Side-chain edits to an antibody Fv against a nucleotidyltransferase domain-containing protein

The target is a nucleotidyltransferase domain-containing protein from Gammaproteobacteria: MDTQLQQISQWLATQPDIRLAVGFGSVAEGTAKPDSDIDIAVRAEQPLDAERKMALIEGIASLAGRTVDLVDLARIGEPLRGEVLRGQRLFGSDEDWAEQMLRHIYDNEDFVPYVRRLLAERRERWLR

The starting binder is an antibody Fv with heavy and light variable domains: VH: QITLKESGPTLVKPTQTLTLTCTVSGFSVADRGIHWIRQPPGKALEWLGVIETNGDKKYNAAFMSRLTITKDNSKNQVVLTMNNMDPVDTATYYCARGTYTSSVFHYWGQGTLVTVSS VL: DIQMTQSPSSLSASVGDRVTITCKASQDIGIFVAWYQQKPGKAPKLLIYDASKRATGVPDRFSGSGYGTDFTFTISSLQPEDIATYFCQQRLQWPLTFGQGTKLEIK

A model of the two together, with the target as the first chain:
Amino acid sequence: MDTQLQQISQWLATQPDIRLAVGFGSVAEGTAKPDSDIDIAVRAEQPLDAERKMALIEGIASLAGRTVDLVDLARIGEPLRGEVLRGQRLFGSDEDWAEQMLRHIYDNEDFVPYVRRLLAERRERWLR
Amino acid sequence: QITLKESGPTLVKPTQTLTLTCTVSGFSVADRGIHWIRQPPGKALEWLGVIETNGDKKYNAAFMSRLTITKDNSKNQVVLTMNNMDPVDTATYYCARGTYTSSVFHYWGQGTLVTVSS
Amino acid sequence: DIQMTQSPSSLSASVGDRVTITCKASQDIGIFVAWYQQKPGKAPKLLIYDASKRATGVPDRFSGSGYGTDFTFTISSLQPEDIATYFCQQRLQWPLTFGQGTKLEIK
């Protein structure tokens, strides 16, 4: 894990209201340039209001020294959720992670019916 | 009005187990995490641990082997249990609460002095 | 663990003086320092959080500043009721850790 992402993860884990944190984009992939944004997604107990979001951005920026792109997983849809889920889970329970995966699947309606039919026809042969 | 109050024994013998109860009012322990913090006489505050709203716990590694924090939402109480007490554990013990979003302590109990001696 | 080192350990000042206490973190903690006042026999009281933000009901004479590893707490005009010990605290990561305190006395 990137040193900046590790410190951000540690700080976000001390926030009582933050259940899940994900690093994504170029910093999480190890392809960041010096001027790249740091991309962080969070799931809080409640959707973030403007004041809370700004406080998190300020805190992350003070640790990273980069422009921050903060995403609230409670407020986004596709394709952005899919991009976040390809990132690195910094912390969060398997239950909170699965919630986001299920939202991803259901919000992509063209994909869900196809996958369900494949599983019904090819059960036990492990098809997607 | 938000209050926290620590209760339990004030004198414990070496090797015994300390049990302290934090009773809160003006809010629910289901809605805010409760921290335990102690202060040896004349020394710095030491953070012991927290029990979060969902029951998750974080412990200071220095105490983790002998520390347990539990809660009872229906009684609005949080319980600290510390095994194998030693004279160096003599301290004032506090329970404390932050805000919904931060781990800085806006509300403290009055504290209870626990003396560990033979 | 992040160690918080305060300076000075004690100090004496006169009513009306400007008092400055410093806290140094063992690593970069961004803005994530808080300052507490503790009077003898009492629980700590939060004064400043996130380096510079005053808690509700805290008089304007109390202020904080700093970023990274070096933090300053200031009382602009010392009052008799400000006799206390003052602590910094970091909240970047677990475990939360506190400075050893600065005991403030009136001359």

The site centres on two helical stretches of the target, one running through Q7, Q10, W11 and T14, the other through R52, G59, S62 and L63. Loop residues Q15, P16, D17 and E45 extend it. In the starting design, the light chain lies against both helices, while CDR-H3 reaches target T14, D17, E45 and R52.

Binder residues are labelled heavy or light, and numbering is sequential along each chain instead of following an antibody scheme. Every structure and binding effect here is computed, and none is measured. Each round compares a variant with the reference, meaning the best design so far, which at first is the starting Fv.

Round 1 is light F32I, in CDR-L1. The predicted outcome is a large loss of affinity. In the reference, light F32 rests against target W11, G59 and L63, bridging the two helices. With isoleucine, the complex cannot be modelled reliably, so there are no new contacts to compare. Both side chains are hydrophobic, which suggests that shape matters here and that a branched aliphatic group is a poor substitute for a flat ring. The edit is dropped.

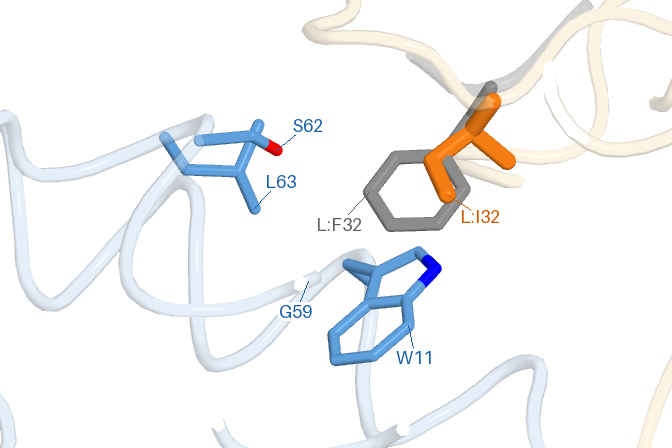
Light F32I, laid onto the earlier design's pose, with the old side chain in gray, the new one in orange and target W11, G59, S62 and L63 in blue. These views use one predicted model apiece and draw its polar contacts as dashes; the text follows the consensus of the predictions, so the two can differ.

In round 2, the heavy G33W variant is predicted to bind much more tightly than the reference. The glycine, in CDR-H1, has no lasting contact with the target, whereas the tryptophan lies against target T14 and P16, where the first helix gives way to a loop. A proline ring and a threonine methyl group are good partners for an aromatic face, so the gain probably comes from covering a surface that glycine cannot reach. Heavy G33W is carried forward in the new reference.

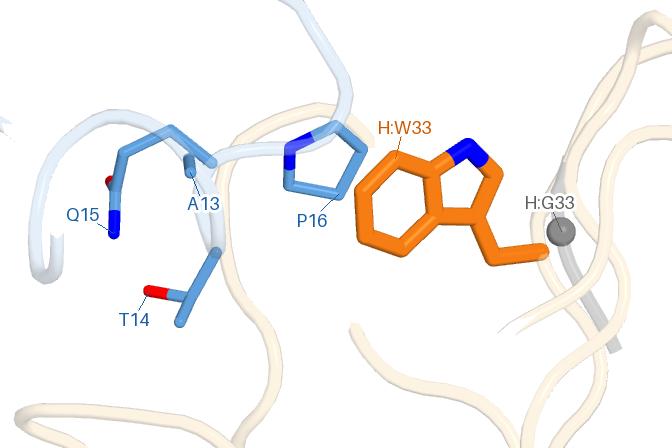
Heavy G33W beside target A13, T14, Q15 and P16.

Round 3 evaluates light W94F, in CDR-L3, and the result is modelled as a tighter binder than the reference. The old and new rings both sit against target T14, so the contacts alone do not explain the improvement. The smaller ring may simply fit more comfortably beside the threonine while still offering an aromatic face. Light W94F joins heavy G33W in the reference.

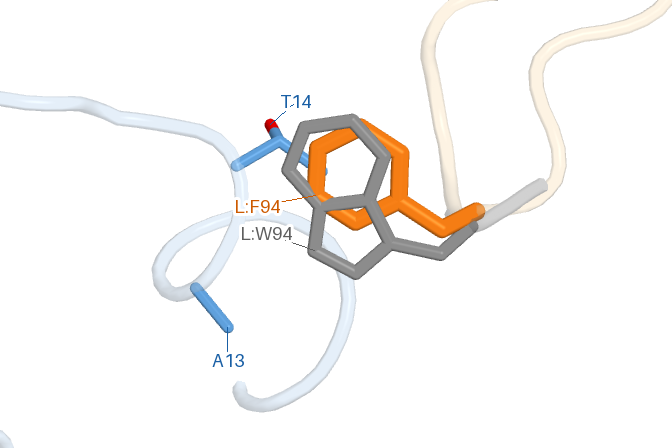
Light W94F beside target A13 and T14.

Round 4 is light F32Q, and the prediction is a loss of affinity. Glutamine stays against target W11 and forms a hydrogen bond with it, but gives up the contacts that phenylalanine makes with target G59 and L63. One polar bond to the first helix apparently does not make up for losing the bridge to the second. The reference keeps light F32.

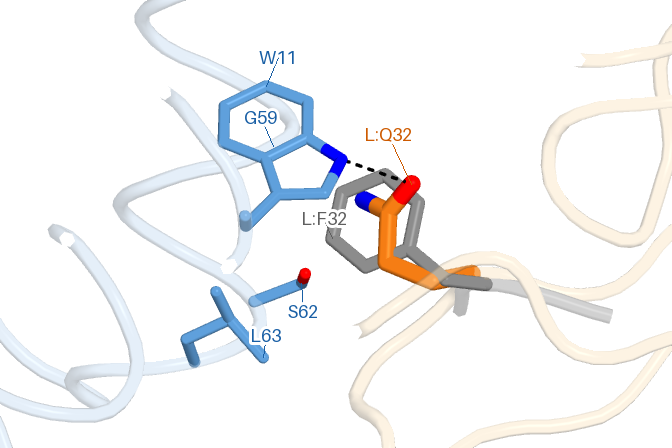
Light F32Q with target W11, G59, S62 and L63.

In round 5, the complex carrying heavy W33M is expected to be much weaker than that of the reference. Tryptophan covers both target T14 and P16, while methionine holds on to P16 alone. Methionine is nonpolar but narrow and flexible, and it likely cannot supply the broad, rigid surface that spans the two residues. The edit is set aside.

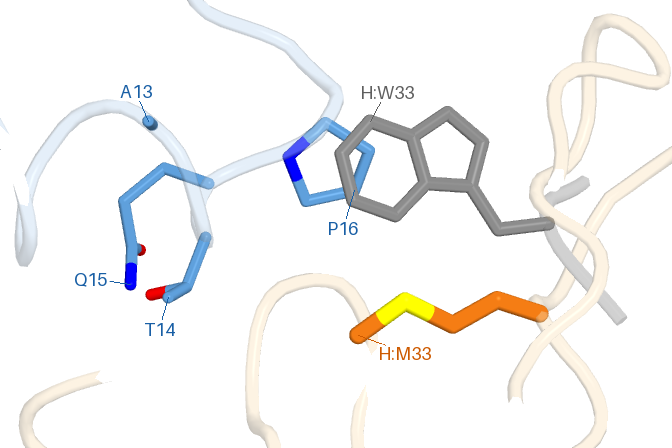
Heavy W33M with target A13, T14, Q15 and P16.

Round 6 tests heavy S103G, in CDR-H3, and gives a binder predicted to be looser than the reference. The serine makes a hydrogen bond to the backbone of target T14. Glycine has no hydroxyl to offer and only grazes target T14 and P16. Backbone groups near the end of a helix often lack partners within it, so a short polar side chain is a natural match, and losing that bond is the likely cost. Added flexibility in the loop may also contribute. Heavy S103 stays.

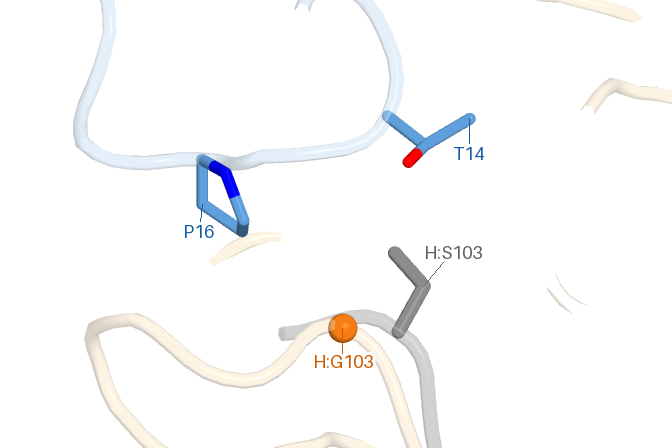
Heavy S103G next to target T14 and P16.

Round 7 is heavy W33E. The computed outcome is a large drop in affinity. The reference has its tryptophan against target T14 and P16, but the glutamate variant yields no trustworthy placement on the target. A reasonable inference is that removing the ring and bringing a charge to a largely nonpolar patch are both unfavorable, though the two effects cannot be separated. The reference keeps heavy W33.

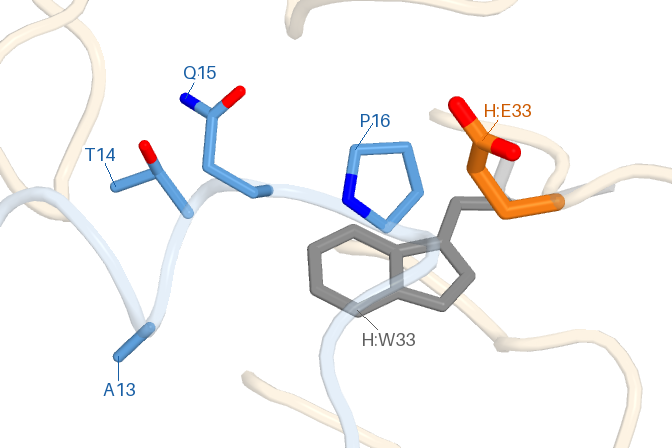
Heavy W33E with target A13, T14, Q15 and P16.

In round 8, the heavy S103E variant is modelled as binding far less tightly than the reference. The serine's hydrogen bond to the target T14 backbone disappears, and the glutamate leans on target P16 instead. A carboxylate cannot donate a hydrogen bond as a hydroxyl can, and it is costly to withdraw from water. Together with the glycine result, this suggests that the position needs a small hydrogen-bonding group and that a longer, charged one adds a penalty of its own. The edit is dropped.

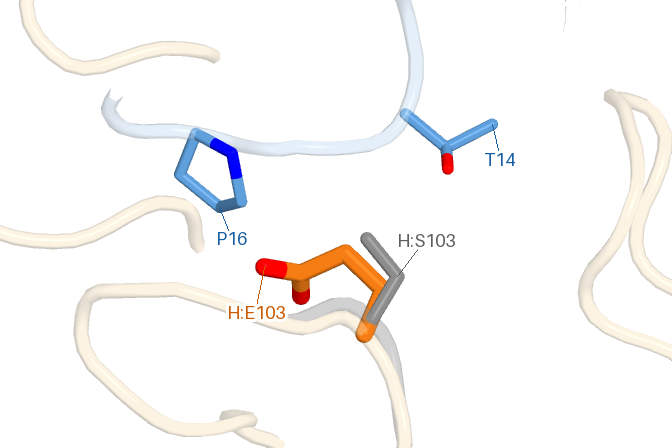
Heavy S103E next to target T14 and P16.

Round 9 examines light F94M, which makes a weaker predicted binder than the reference. Methionine contacts target T14 just as phenylalanine does, so no lost partner accounts for the difference. Tryptophan, phenylalanine and methionine all reach this threonine, and phenylalanine is preferred in both comparisons, perhaps because it is both compact and rigid. Light F94 is retained.

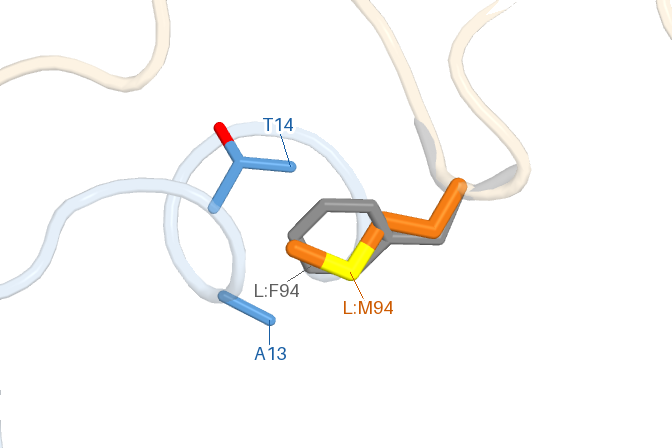
Light F94M beside target A13 and T14.

Round 10 is light R91T, in CDR-L3, and the prediction is a gain of affinity. In the starting design, light R91 has a backbone hydrogen bond to target T14, but in the current reference it only brushes target W11, T14 and Q15. Threonine makes similarly faint contact with W11 and T14. The clearer change is in CDR-L1, where the backbone of light I31 gains a hydrogen bond to target S62. The benefit may therefore be indirect, with removal of a long, charged side chain letting the neighbouring loop settle against the second helix. Light R91T is carried forward with heavy G33W and light W94F.

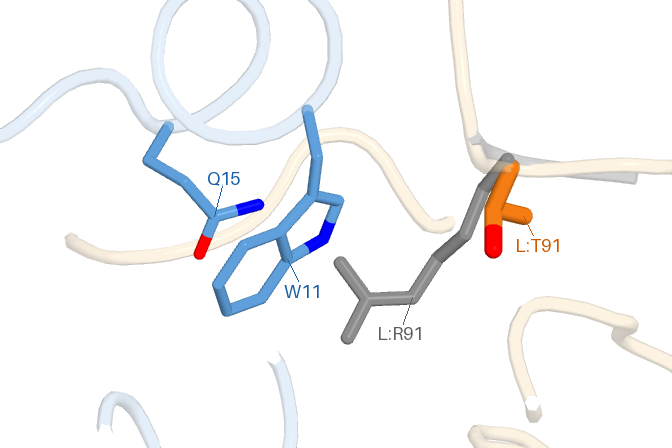
Light R91T near target W11 and Q15.

In round 11, the light F32Y variant is predicted to bind much less tightly than the reference. Tyrosine keeps the contacts with target W11 and L63 but loses the one with G59. The disturbance spreads, as light I31 loses both its packing and its backbone hydrogen bond with target S62, and light K53, in CDR-L2, loses a salt bridge to target E58. Tyrosine differs only by a hydroxyl, so there is probably too little room at the ring's tip, and accommodating it shifts the light chain away from the second helix. The edit is set aside.

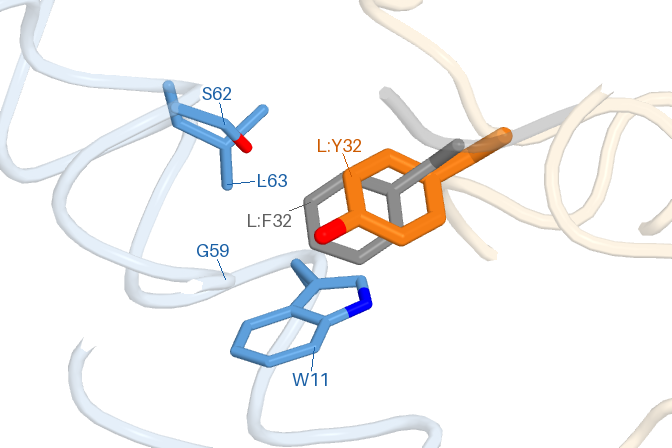
Light F32Y with target W11, G59, S62 and L63.

Round 12 evaluates light F32H, and the resulting binder is expected to be about as tight as the reference. Histidine preserves the packing against target W11, G59 and L63, and adds hydrogen bonds to target W11, S62 and the backbone of G59. These bring no clear advantage, possibly because they only repay the cost of burying a polar ring. Across the variants at this position, the favored feature appears to be a flat ring no larger than phenylalanine's. The reference keeps light F32.

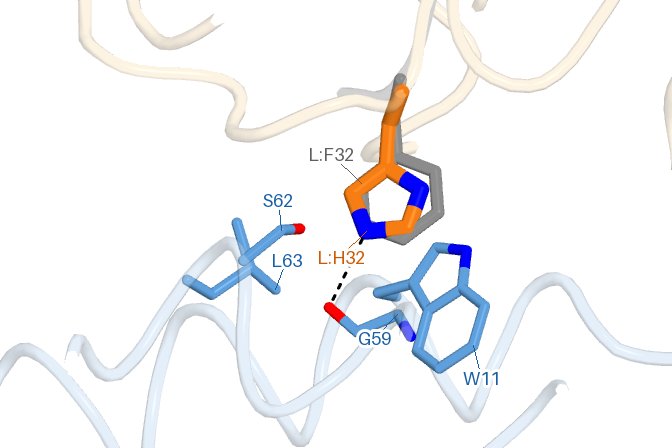
Light F32H with target W11, G59, S62 and L63.

Round 13 is light Q93L, in CDR-L3. Predicted affinity is essentially unchanged. Both side chains lie against target Q10, although the variant loses the backbone-to-backbone hydrogen bond between light L92 and target W11. Either that bond contributes little or the leucine's packing offsets its loss, and the contacts do not say which. The edit is not carried forward.

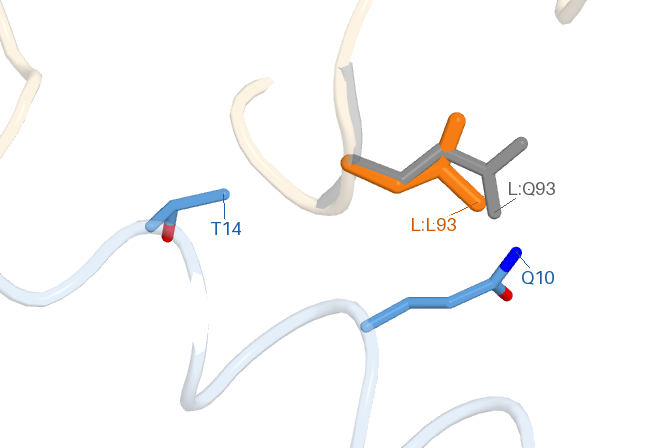
Light Q93L beside target Q10 and T14.

In round 14, the heavy E52R variant is computed to bind about as tightly as the reference. The glutamate, in CDR-H2, has no consistent target contact, and the arginine only just reaches target A13. Tolerance of a full charge reversal suggests that this position lies at the rim of the interface, with no strong electrostatic partner. The reference is unchanged.

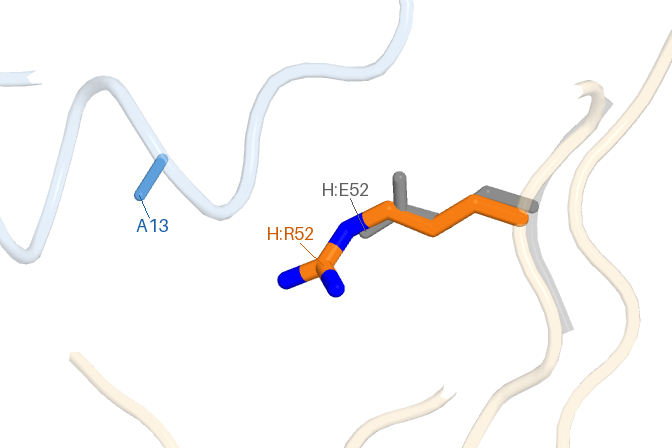
Heavy E52R near target A13.

The best design overall is the reference established in round 10, carrying heavy G33W and light R91T/W94F. It is predicted to bind far more tightly than the starting Fv, and its interface is modelled with confidence.

Its sequence is: VH: QITLKESGPTLVKPTQTLTLTCTVSGFSVADRWIHWIRQPPGKALEWLGVIETNGDKKYNAAFMSRLTITKDNSKNQVVLTMNNMDPVDTATYYCARGTYTSSVFHYWGQGTLVTVSS VL: DIQMTQSPSSLSASVGDRVTITCKASQDIGIFVAWYQQKPGKAPKLLIYDASKRATGVPDRFSGSGYGTDFTFTISSLQPEDIATYFCQQTLQFPLTFGQGTKLEIK

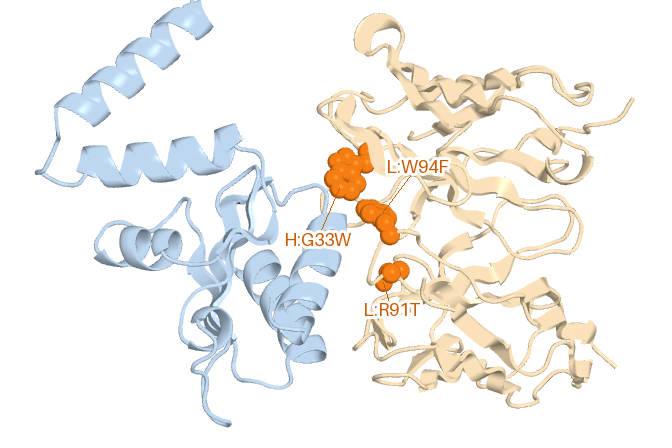
The whole final complex, with the target in pale blue, the binder in pale orange and the side chains that differ from the start as orange spheres.

The predictions favor a binder that places two differently sized rings on this target. At heavy 33, they favor a broad tryptophan across target T14 and P16, with glycine, methionine and glutamate all far behind. At light 32, they favor a compact ring, phenylalanine or histidine, that touches target W11, G59 and L63 together. Around target T14, they also favor serine at heavy 103 for its hydrogen bond to the backbone, phenylalanine at light 94, and threonine over arginine at light 91.

Other contacts support the modelled interface, though no edit probes them directly. Heavy Y100 and T101 meet target D17, with T101 also reaching target R52. Light D28 bonds through its backbone to target Q7, light I31 and Y67 hold target S62, light K53 pairs with target E58, and light L92 lies against target W11 and L63. Light 93 and heavy 52 each tolerate the one substitution tried. On these predictions, the things to avoid are a ringless side chain or a tyrosine at light 32, a narrow or absent side chain at heavy 33, loss of the hydroxyl at heavy 103, and glutamate at either of the two heavy positions facing target T14 and P16.